# Designing a minibinder for a bacterial MarR family protein

The target was a bacterial MarR family protein.

Target sequence: MREYRFDGNFLYYVRLLKRRYEDCLIAAAKRCNLTLPEADVLCFLRENPEFDTARDVAMYRDVSRAYVSKAVEALVARGYLEIRRDEGDRRFQHLSISERAAEPAEILHEAQHAFYRDVTENLADAEVAELLRLIGKCAKRLEQGRPHRVPAHTGGRKQGF

Starting minibinder: MTERELEELREFPFSSKDSFEIFFVALIDDKYEEYLERRYLNGLEPNIEFDKLLDKAEAELEDDIDDYLNDPGGAEELAEKMSEFFKKNLGID

The two are predicted to dock like this:
Amino acid sequence: MREYRFDGNFLYYVRLLKRRYEDCLIAAAKRCNLTLPEADVLCFLRENPEFDTARDVAMYRDVSRAYVSKAVEALVARGYLEIRRDEGDRRFQHLSISERAAEPAEILHEAQHAFYRDVTENLADAEVAELLRLIGKCAKRLEQGRPHRVPAHTGGRKQGF
Amino acid sequence: MTERELEELREFPFSSKDSFEIFFVALIDDKYEEYLERRYLNGLEPNIEFDKLLDKAEAELEDDIDDYLNDPGGAEELAEKMSEFFKKNLGID
């Protein structure tokens, strides 16, 4: 049996990483003349091609449906996203990044990876790999035992690195 | 509908039916997941499929959605009709 507990420093470190990541993304979004929600959608869809619906974005980024839907509307109006609907299962309205969004999506992607490189600067490659492995192991434990997909606020989630 | 869901309707009027449909399908899907969870916990199978629920919602709420899209000041009225729909068809608030 484990004899220790996570302390307030652990939660502080998690929040610090999230806040600094968001600061980085906000700065990159401004350079692309995008709002933070619009940048979130583009980044998510680029990095997670298997999760390509508005509901997926809302769930895995822990944001409201309206936040995502408004961003999608703006991105479609600019020609940056396209919507494809499944005729046999309308739960899945699929989003895809258009060629017109390739440059802003790349700028946002590069900003994310610059952040990842900066935060891991003092770690060896083996330590980065082990960190990712351990976080994934914990996340997998948190995802086990769910009989159905549940709303975003019913269980623990990590936002992306 | 929750207060947060009502605020979503108030704060961000949609410019087209296509963009509203993205929000609407995602909202119905969240309510449908809640319904599935409730059925599972009670040892029951679902008794309505998602596509049929969505068809019914679109048919029953079409005029209310059109009114909202033409005058977003009607967000409370649409939310009330949606709440009635969810309660009637899924047994949730």

All structures and outcomes below are computed predictions, and no binding was measured.

## I22A, V25R, E33D and R38E

In the binder's second helix, Ile22 lay against target Val72 and Ile83, Val25 against target Arg91 and Gln93, and Glu33 paired with Arg91. Binder Arg38 had no lasting contact. The predicted verdict was destabilizing, and the starting sequence remained the working design. No reliable complex emerged. Lost hydrophobic contact or an arginine placed near Arg91 may have contributed.

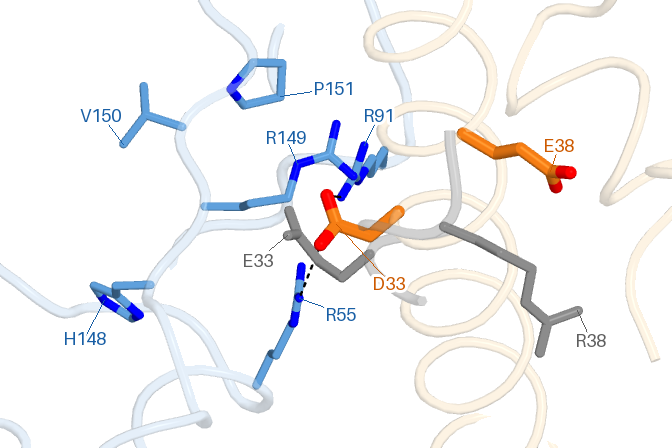
E33D and R38E near target Arg55, Arg91 and His148 to Pro151, with old side chains gray, new ones orange and target residues blue. Only one of the repeated predictions is pictured each time, with dashes for its possible hydrogen bonds; a bond that most other predictions lack is treated as absent in the text.

## D30Y, E33W, D51N and E58F

Binder Asp30, Glu33 and Glu58 formed salt bridges with target Arg65, Arg91 and Arg90, respectively, and Asp51 hydrogen-bonded to Arg90 through its backbone. The replacements weakened predicted affinity and were dropped. The binder could not be placed with confidence, plausibly because four negative charges had left an arginine-rich interface.

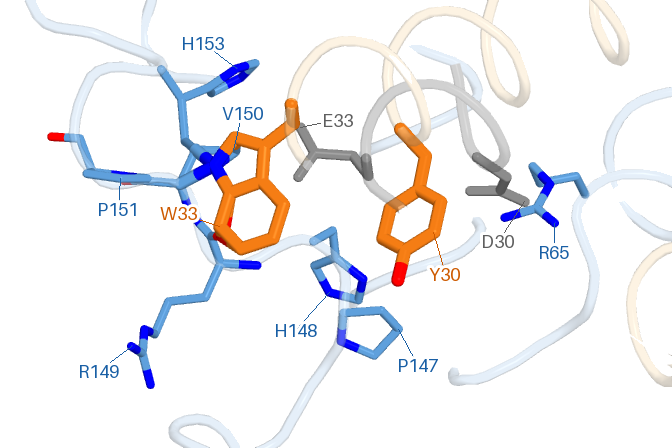
E33W and D30Y with target Arg65, Pro147 to Pro151 and His153.

## F12L, F14M, Y40M and D51W

Binder loop residue Phe12 rested on target Lys70, while Phe14 grazed Ser69 and Glu73. Binder Tyr40 met target His148, and Asp51 bonded to Arg90. Upon replacement, the modelled complex formed less readily, and the design was discarded. Its binding geometry was uncertain, and no single cause could be identified.

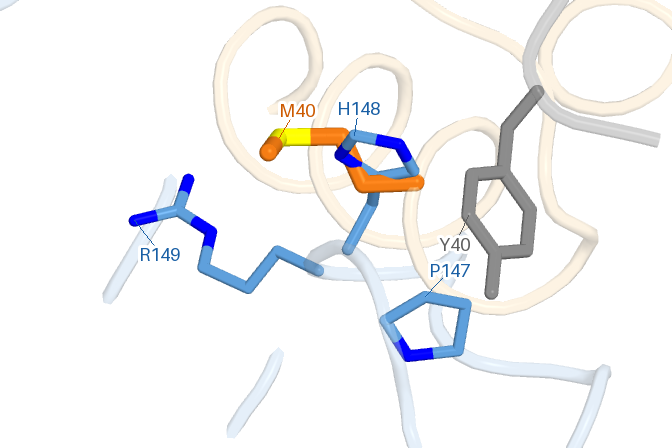
Y40M, superimposed on the earlier pose, with target Pro147, His148 and Arg149.

## F12D

Binder Phe12 offered target Lys70 only an uncharged ring. Computationally, the F12D binder bound more favorably and became the working design. Asp12 kept the contact and added a salt bridge and a backbone hydrogen bond, while binder Glu8 also bonded to Lys70. A carboxylate probably suited the lysine's positive tip better than the ring had.

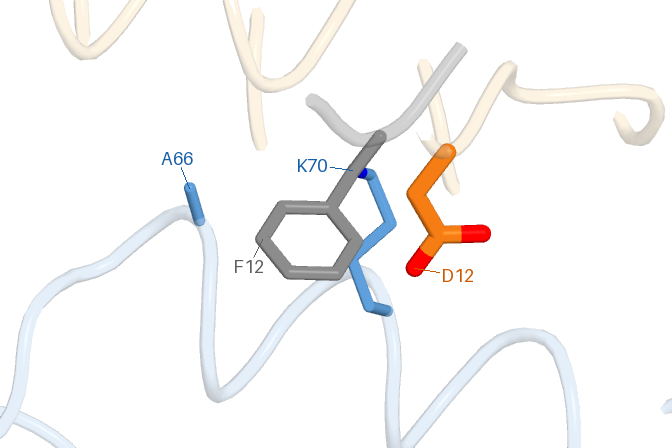
F12D with target Ala66 and Lys70.

## S15L

In the same binder loop, Ser15 hydrogen-bonded to target Glu73 through both side chain and backbone. The predicted outcome was no real change in binding, and serine stayed. Leu15 only brushed Glu73, but binder Ser16 picked up a hydrogen bond to it, which may have compensated.

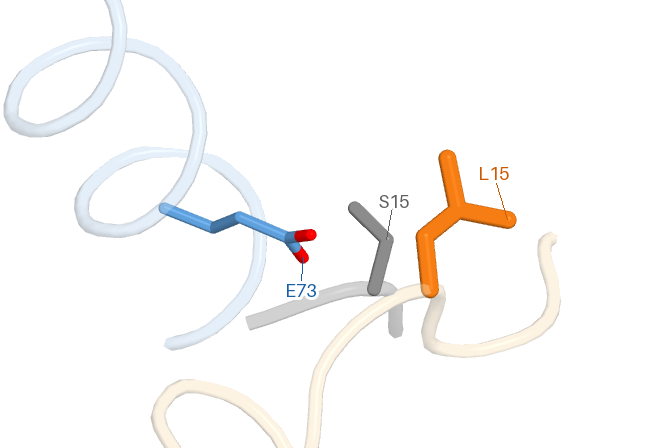
S15L with target Glu73.

## Y32D

Tyr32, in the binder's second helix, made only glancing contact with target Arg91. The predicted verdict was strongly destabilizing, so tyrosine was retained. No dependable arrangement of the complex was found. So slight a contact did not explain the loss; the ring may have supported the binder's own fold.

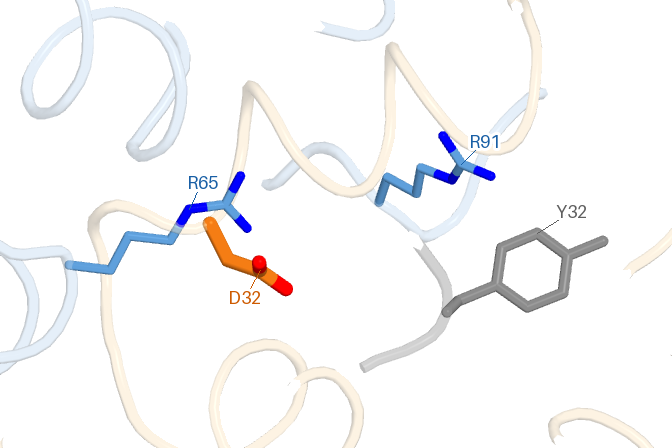
Y32D, superimposed on the earlier pose, with target Arg65 and Arg91.

## A26M and N70K

Binder Ala26, in the second helix, touched target Arg65, whereas binder Asn70, in the third, had no persistent partner. The pair improved predicted affinity and entered the working design. Met26 reached target Ala54 and Val68 as well as Arg65, and binder Ile22 gained a backbone bond to Gln93, although a few polar contacts elsewhere lapsed. The binder's new lysine made no regular contact. Methionine filling a hydrophobic recess was the likelier cause, but it was not tested alone.

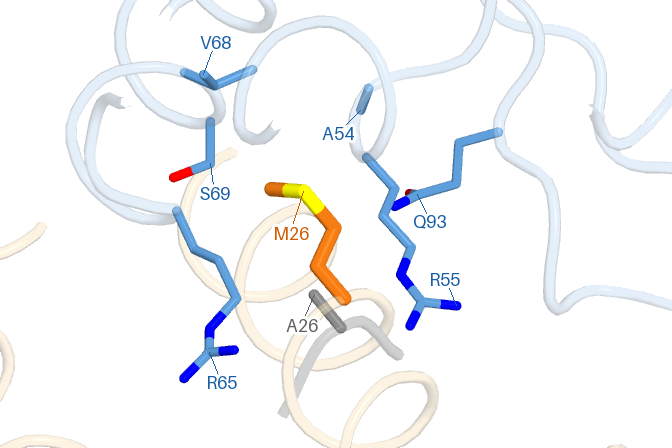
A26M with target Ala54, Arg55, Arg65, Val68, Ser69 and Gln93.

## S19D and E21L

Early in the second helix, binder Ser19 sat against target Glu73, and Glu21 lightly touched Arg85 and Gln93. Upon replacement, the modelled complex formed far less readily, and neither change was kept. Asp19 made a backbone bond to target Ser69 but brought its charge close to Glu73. Leu21 found no partner, and binder Ile22 lost target Val72. Repulsion or crowding at position 19 may have disturbed the fit.

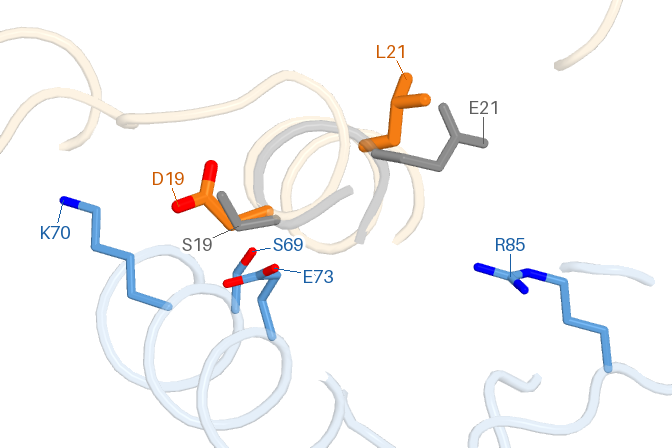
S19D and E21L with target Ser69, Lys70, Glu73 and Arg85.

## S16K, D29E, D30E and D55W

Binder Ser16 skimmed target Glu73. Binder Asp29 formed salt bridges with target Arg55 and Arg91, Asp30 with Arg55 and Arg65, and Asp55 with Arg90. Computationally, this design bound much less favorably than the working design and was set aside. It had no trustworthy docked position. Glutamate preserves charge but lengthens reach, which may have spoiled the pairings, though losing Asp55 could have been enough.

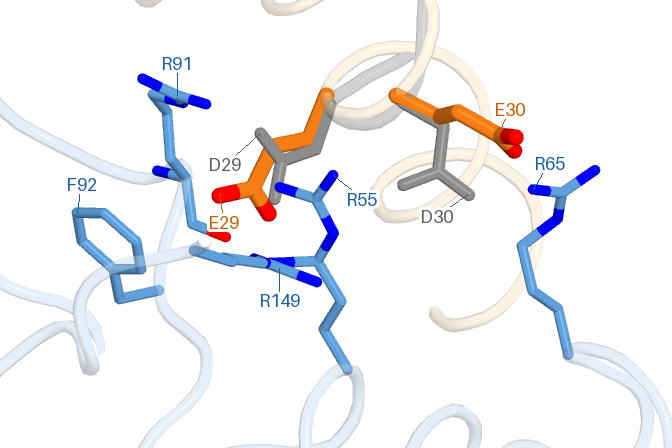
D29E and D30E, superimposed on the earlier pose, with target Arg55, Arg65, Arg91, Phe92 and Arg149.

## E5D and V25N

Glu5, in the binder's first helix, paired with target Arg65, and Val25, in the second, leaned on target Gln93. The predicted outcome was a gain in binding, and both replacements were carried forward. Asp5 kept the salt bridge, Asn25 stayed against Gln93, and binder Glu33 gained contact with Arg55. These small shifts left the gain largely unexplained, although an amide seemed suited to such polar surroundings.

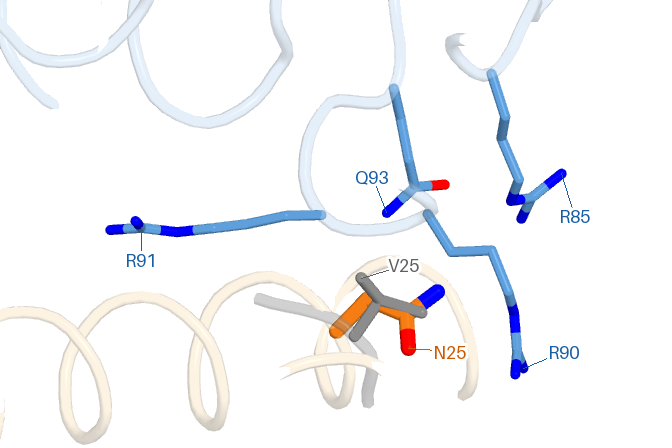
V25N with target Arg85, Arg90, Arg91 and Gln93.

## L27P and D30H

In the second helix, binder Leu27 lay along target Arg65, and Asp30 bridged Arg55 and Arg65. The predicted verdict was strongly destabilizing, and the design was abandoned. The complex could not be modelled reliably. Proline tends to break helices and histidine lacks aspartate's negative charge, so either could have been responsible.

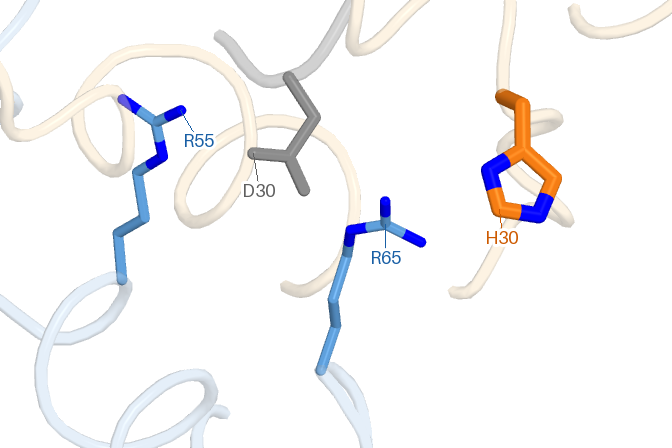
D30H, superimposed on the earlier pose, with target Arg55 and Arg65.

## D29S

Binder Asp29 lay between target Arg55 and Arg91 and formed salt bridges with both. D29S improved predicted affinity and joined the working design. Ser29 still touched both arginines and now hydrogen-bonded to the backbone of Arg91. A small hydroxyl group reaching the target's main chain was apparently worth more here than the charge pairs.

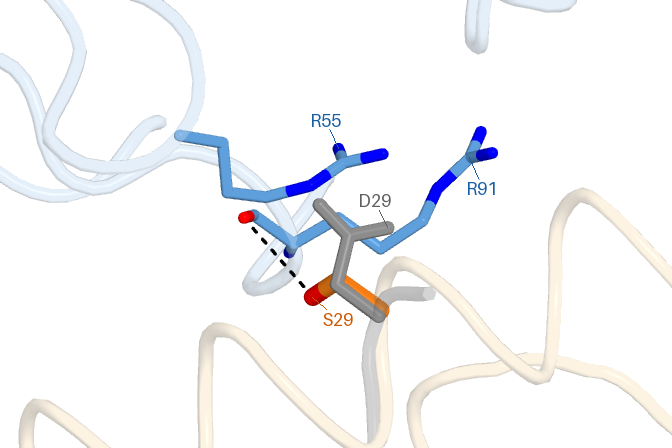
D29S with target Arg55 and Arg91.

## D55L

Asp55, in the binder's third helix, formed a salt bridge with target Arg90. Upon D55L, the modelled complex formed far less readily, so aspartate remained. Leu55 made no sustained contact, and binder Asn25 and Asp51 also lost hydrogen bonds to Arg90. The salt bridge probably held this target loop in place for its other partners.

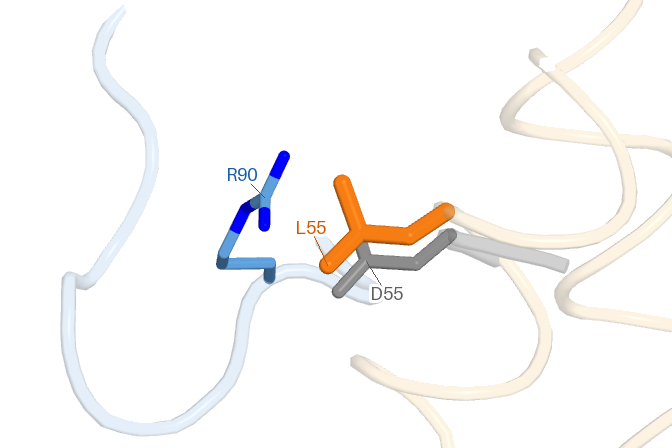
D55L with target Arg90.

## S29D and G74T

Binder Ser29 touched target Arg55 and Arg91 and bonded to the latter's backbone; Gly74, in a binder loop, had no stable target contact. Computationally, the design bound less favorably and was not adopted. Asp29 regained a salt bridge only with Arg91, and binder Asn25 lost its hydrogen bonds to Arg90 and Gln93. Thr74 did not engage the target. The result agreed with the earlier preference for serine, though threonine may also have strained its loop.

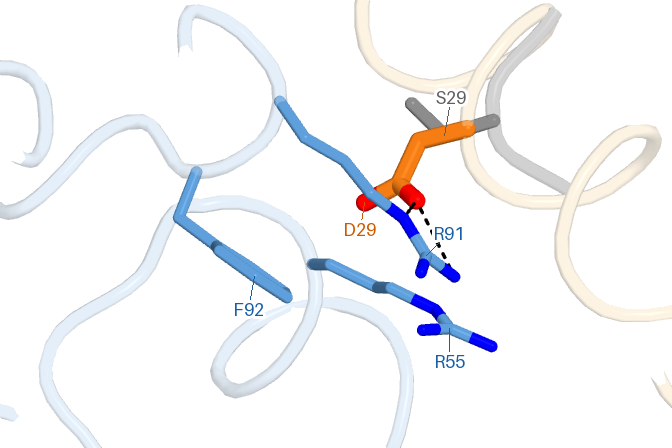
S29D with target Arg55, Arg91 and Phe92.

## S29Q and F50D

Binder Ser29 sat between target Arg55 and Arg91, and Phe50, in the third helix, lay against Arg90 and Arg91. The predicted outcome was a large loss of binding, and the working design stood. No well-defined complex resulted. Glutamine may have been too long for the serine site, or aspartate a poor substitute for the broad ring beside the arginines.

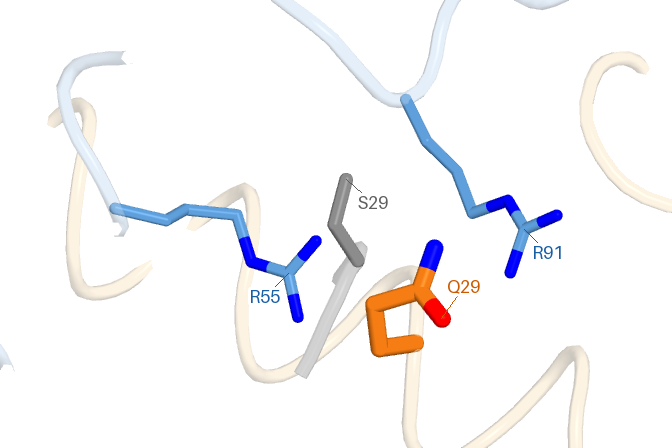
S29Q, superimposed on the earlier pose, with target Arg55 and Arg91.

## F14V, S15F, L36E and E37Q

In the binder's loop, Phe14 rested on target Ala66 and Lys70, while Ser15 no longer had a regular partner. In its second helix, Leu36 touched target Val150 and Glu37 touched His148. The predicted verdict was stabilizing, and all four entered the working design.

Phe15 took over the contacts with Ala66 and Lys70, and Glu36 formed a salt bridge with Arg91. Val14 and Gln37 only grazed the target. Binder Glu11 gained hydrogen bonds to target Ser64 and Lys70 as Asp12 lost its bonds to Lys70. The rearranged loop and the new charge pair could both have helped.

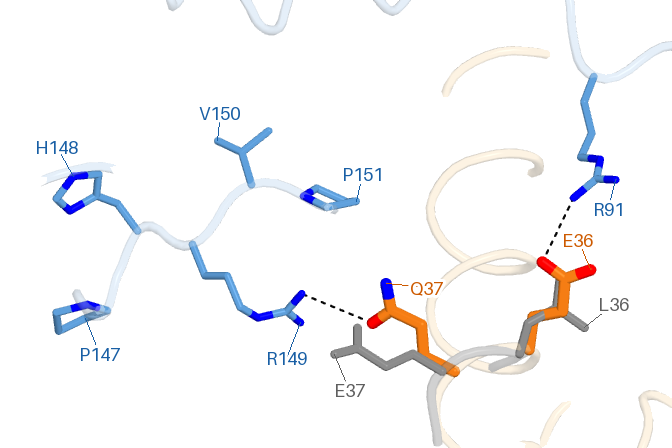
E37Q and L36E with target Arg91 and Pro147 to Pro151.

## S19Y

Binder Ser19 nestled against target Lys70 and Glu73. S19Y greatly weakened predicted affinity and was rejected. Tyr19 additionally reached target Ala66 and Ser69, and binder Asp12 recovered its salt bridge, but binder Glu8 and Glu11 lost hydrogen bonds to Ala66, Ser64 and Lys70. The ring probably displaced that network. Together with the aspartate design, this suggested little room for anything larger than serine.

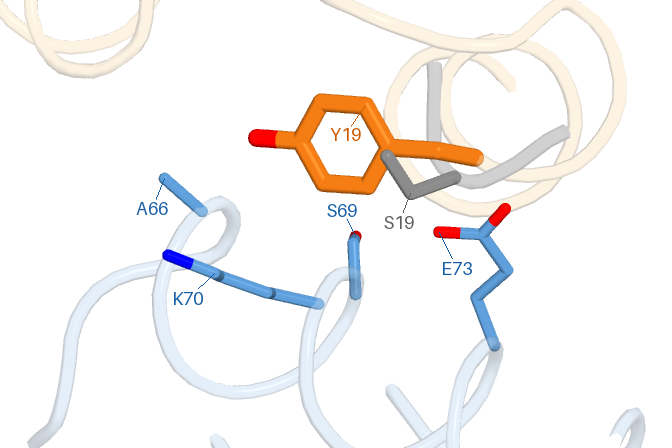
S19Y with target Ala66, Ser69, Lys70 and Glu73.

## What the target wants from a binder

The best design overall carried E5D, F12D, F14V, S15F, V25N, A26M, D29S, L36E, E37Q and N70K. It was predicted to bind far better than the starting design, with a confidently modelled interface.

Final sequence: MTERDLEELREDPVFSKDSFEIFFNMLISDKYEEYEQRRYLNGLEPNIEFDKLLDKAEAELEDDIDDYLKDPGGAEELAEKMSEFFKKNLGID

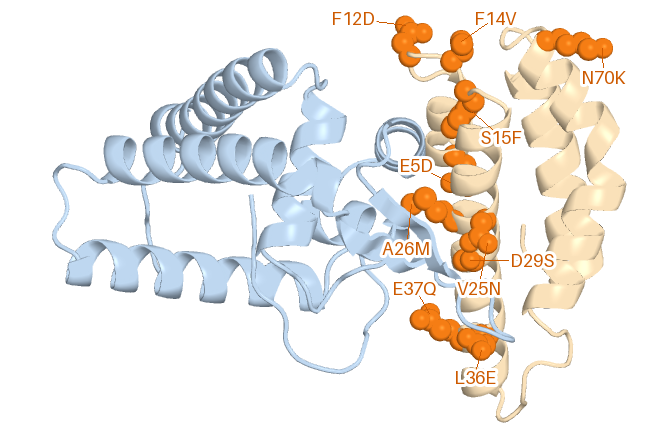
The final complex, with the target pale blue, the binder pale orange and side chains differing from the start as orange spheres.

The predictions favored acidic side chains facing the target's arginines: binder Asp5, Glu8 and Asp30 at Arg65, Asp30 and Glu33 at Arg55, Glu36 at Arg91, and Asp51 and Asp55 at Arg90. Of these, Asp55 had the most direct support. Charge pairing was not always preferred, since position 29 did better with serine bonding to the target's backbone. Nearby, binder Asn25 supplied an amide for target Arg90 and Gln93.

The favored design also provided hydrophobic surface, with Met26 reaching target Ala54 and Val68, Ile22 against Ile83, Phe23 and Leu27 along Arg65, Phe15 over Ala66 and Lys70, and Phe50 and Leu54 beside Arg90. Most of these were never tested singly.

The predictions argued against bulk at binder position 19, aspartate in place of Tyr32, and loss of the carboxylate at 55. Less certainly, because other replacements accompanied them, they disfavored negative charge at 19 beside target Glu73, proline within the second helix, and any replacement tried for Asp30.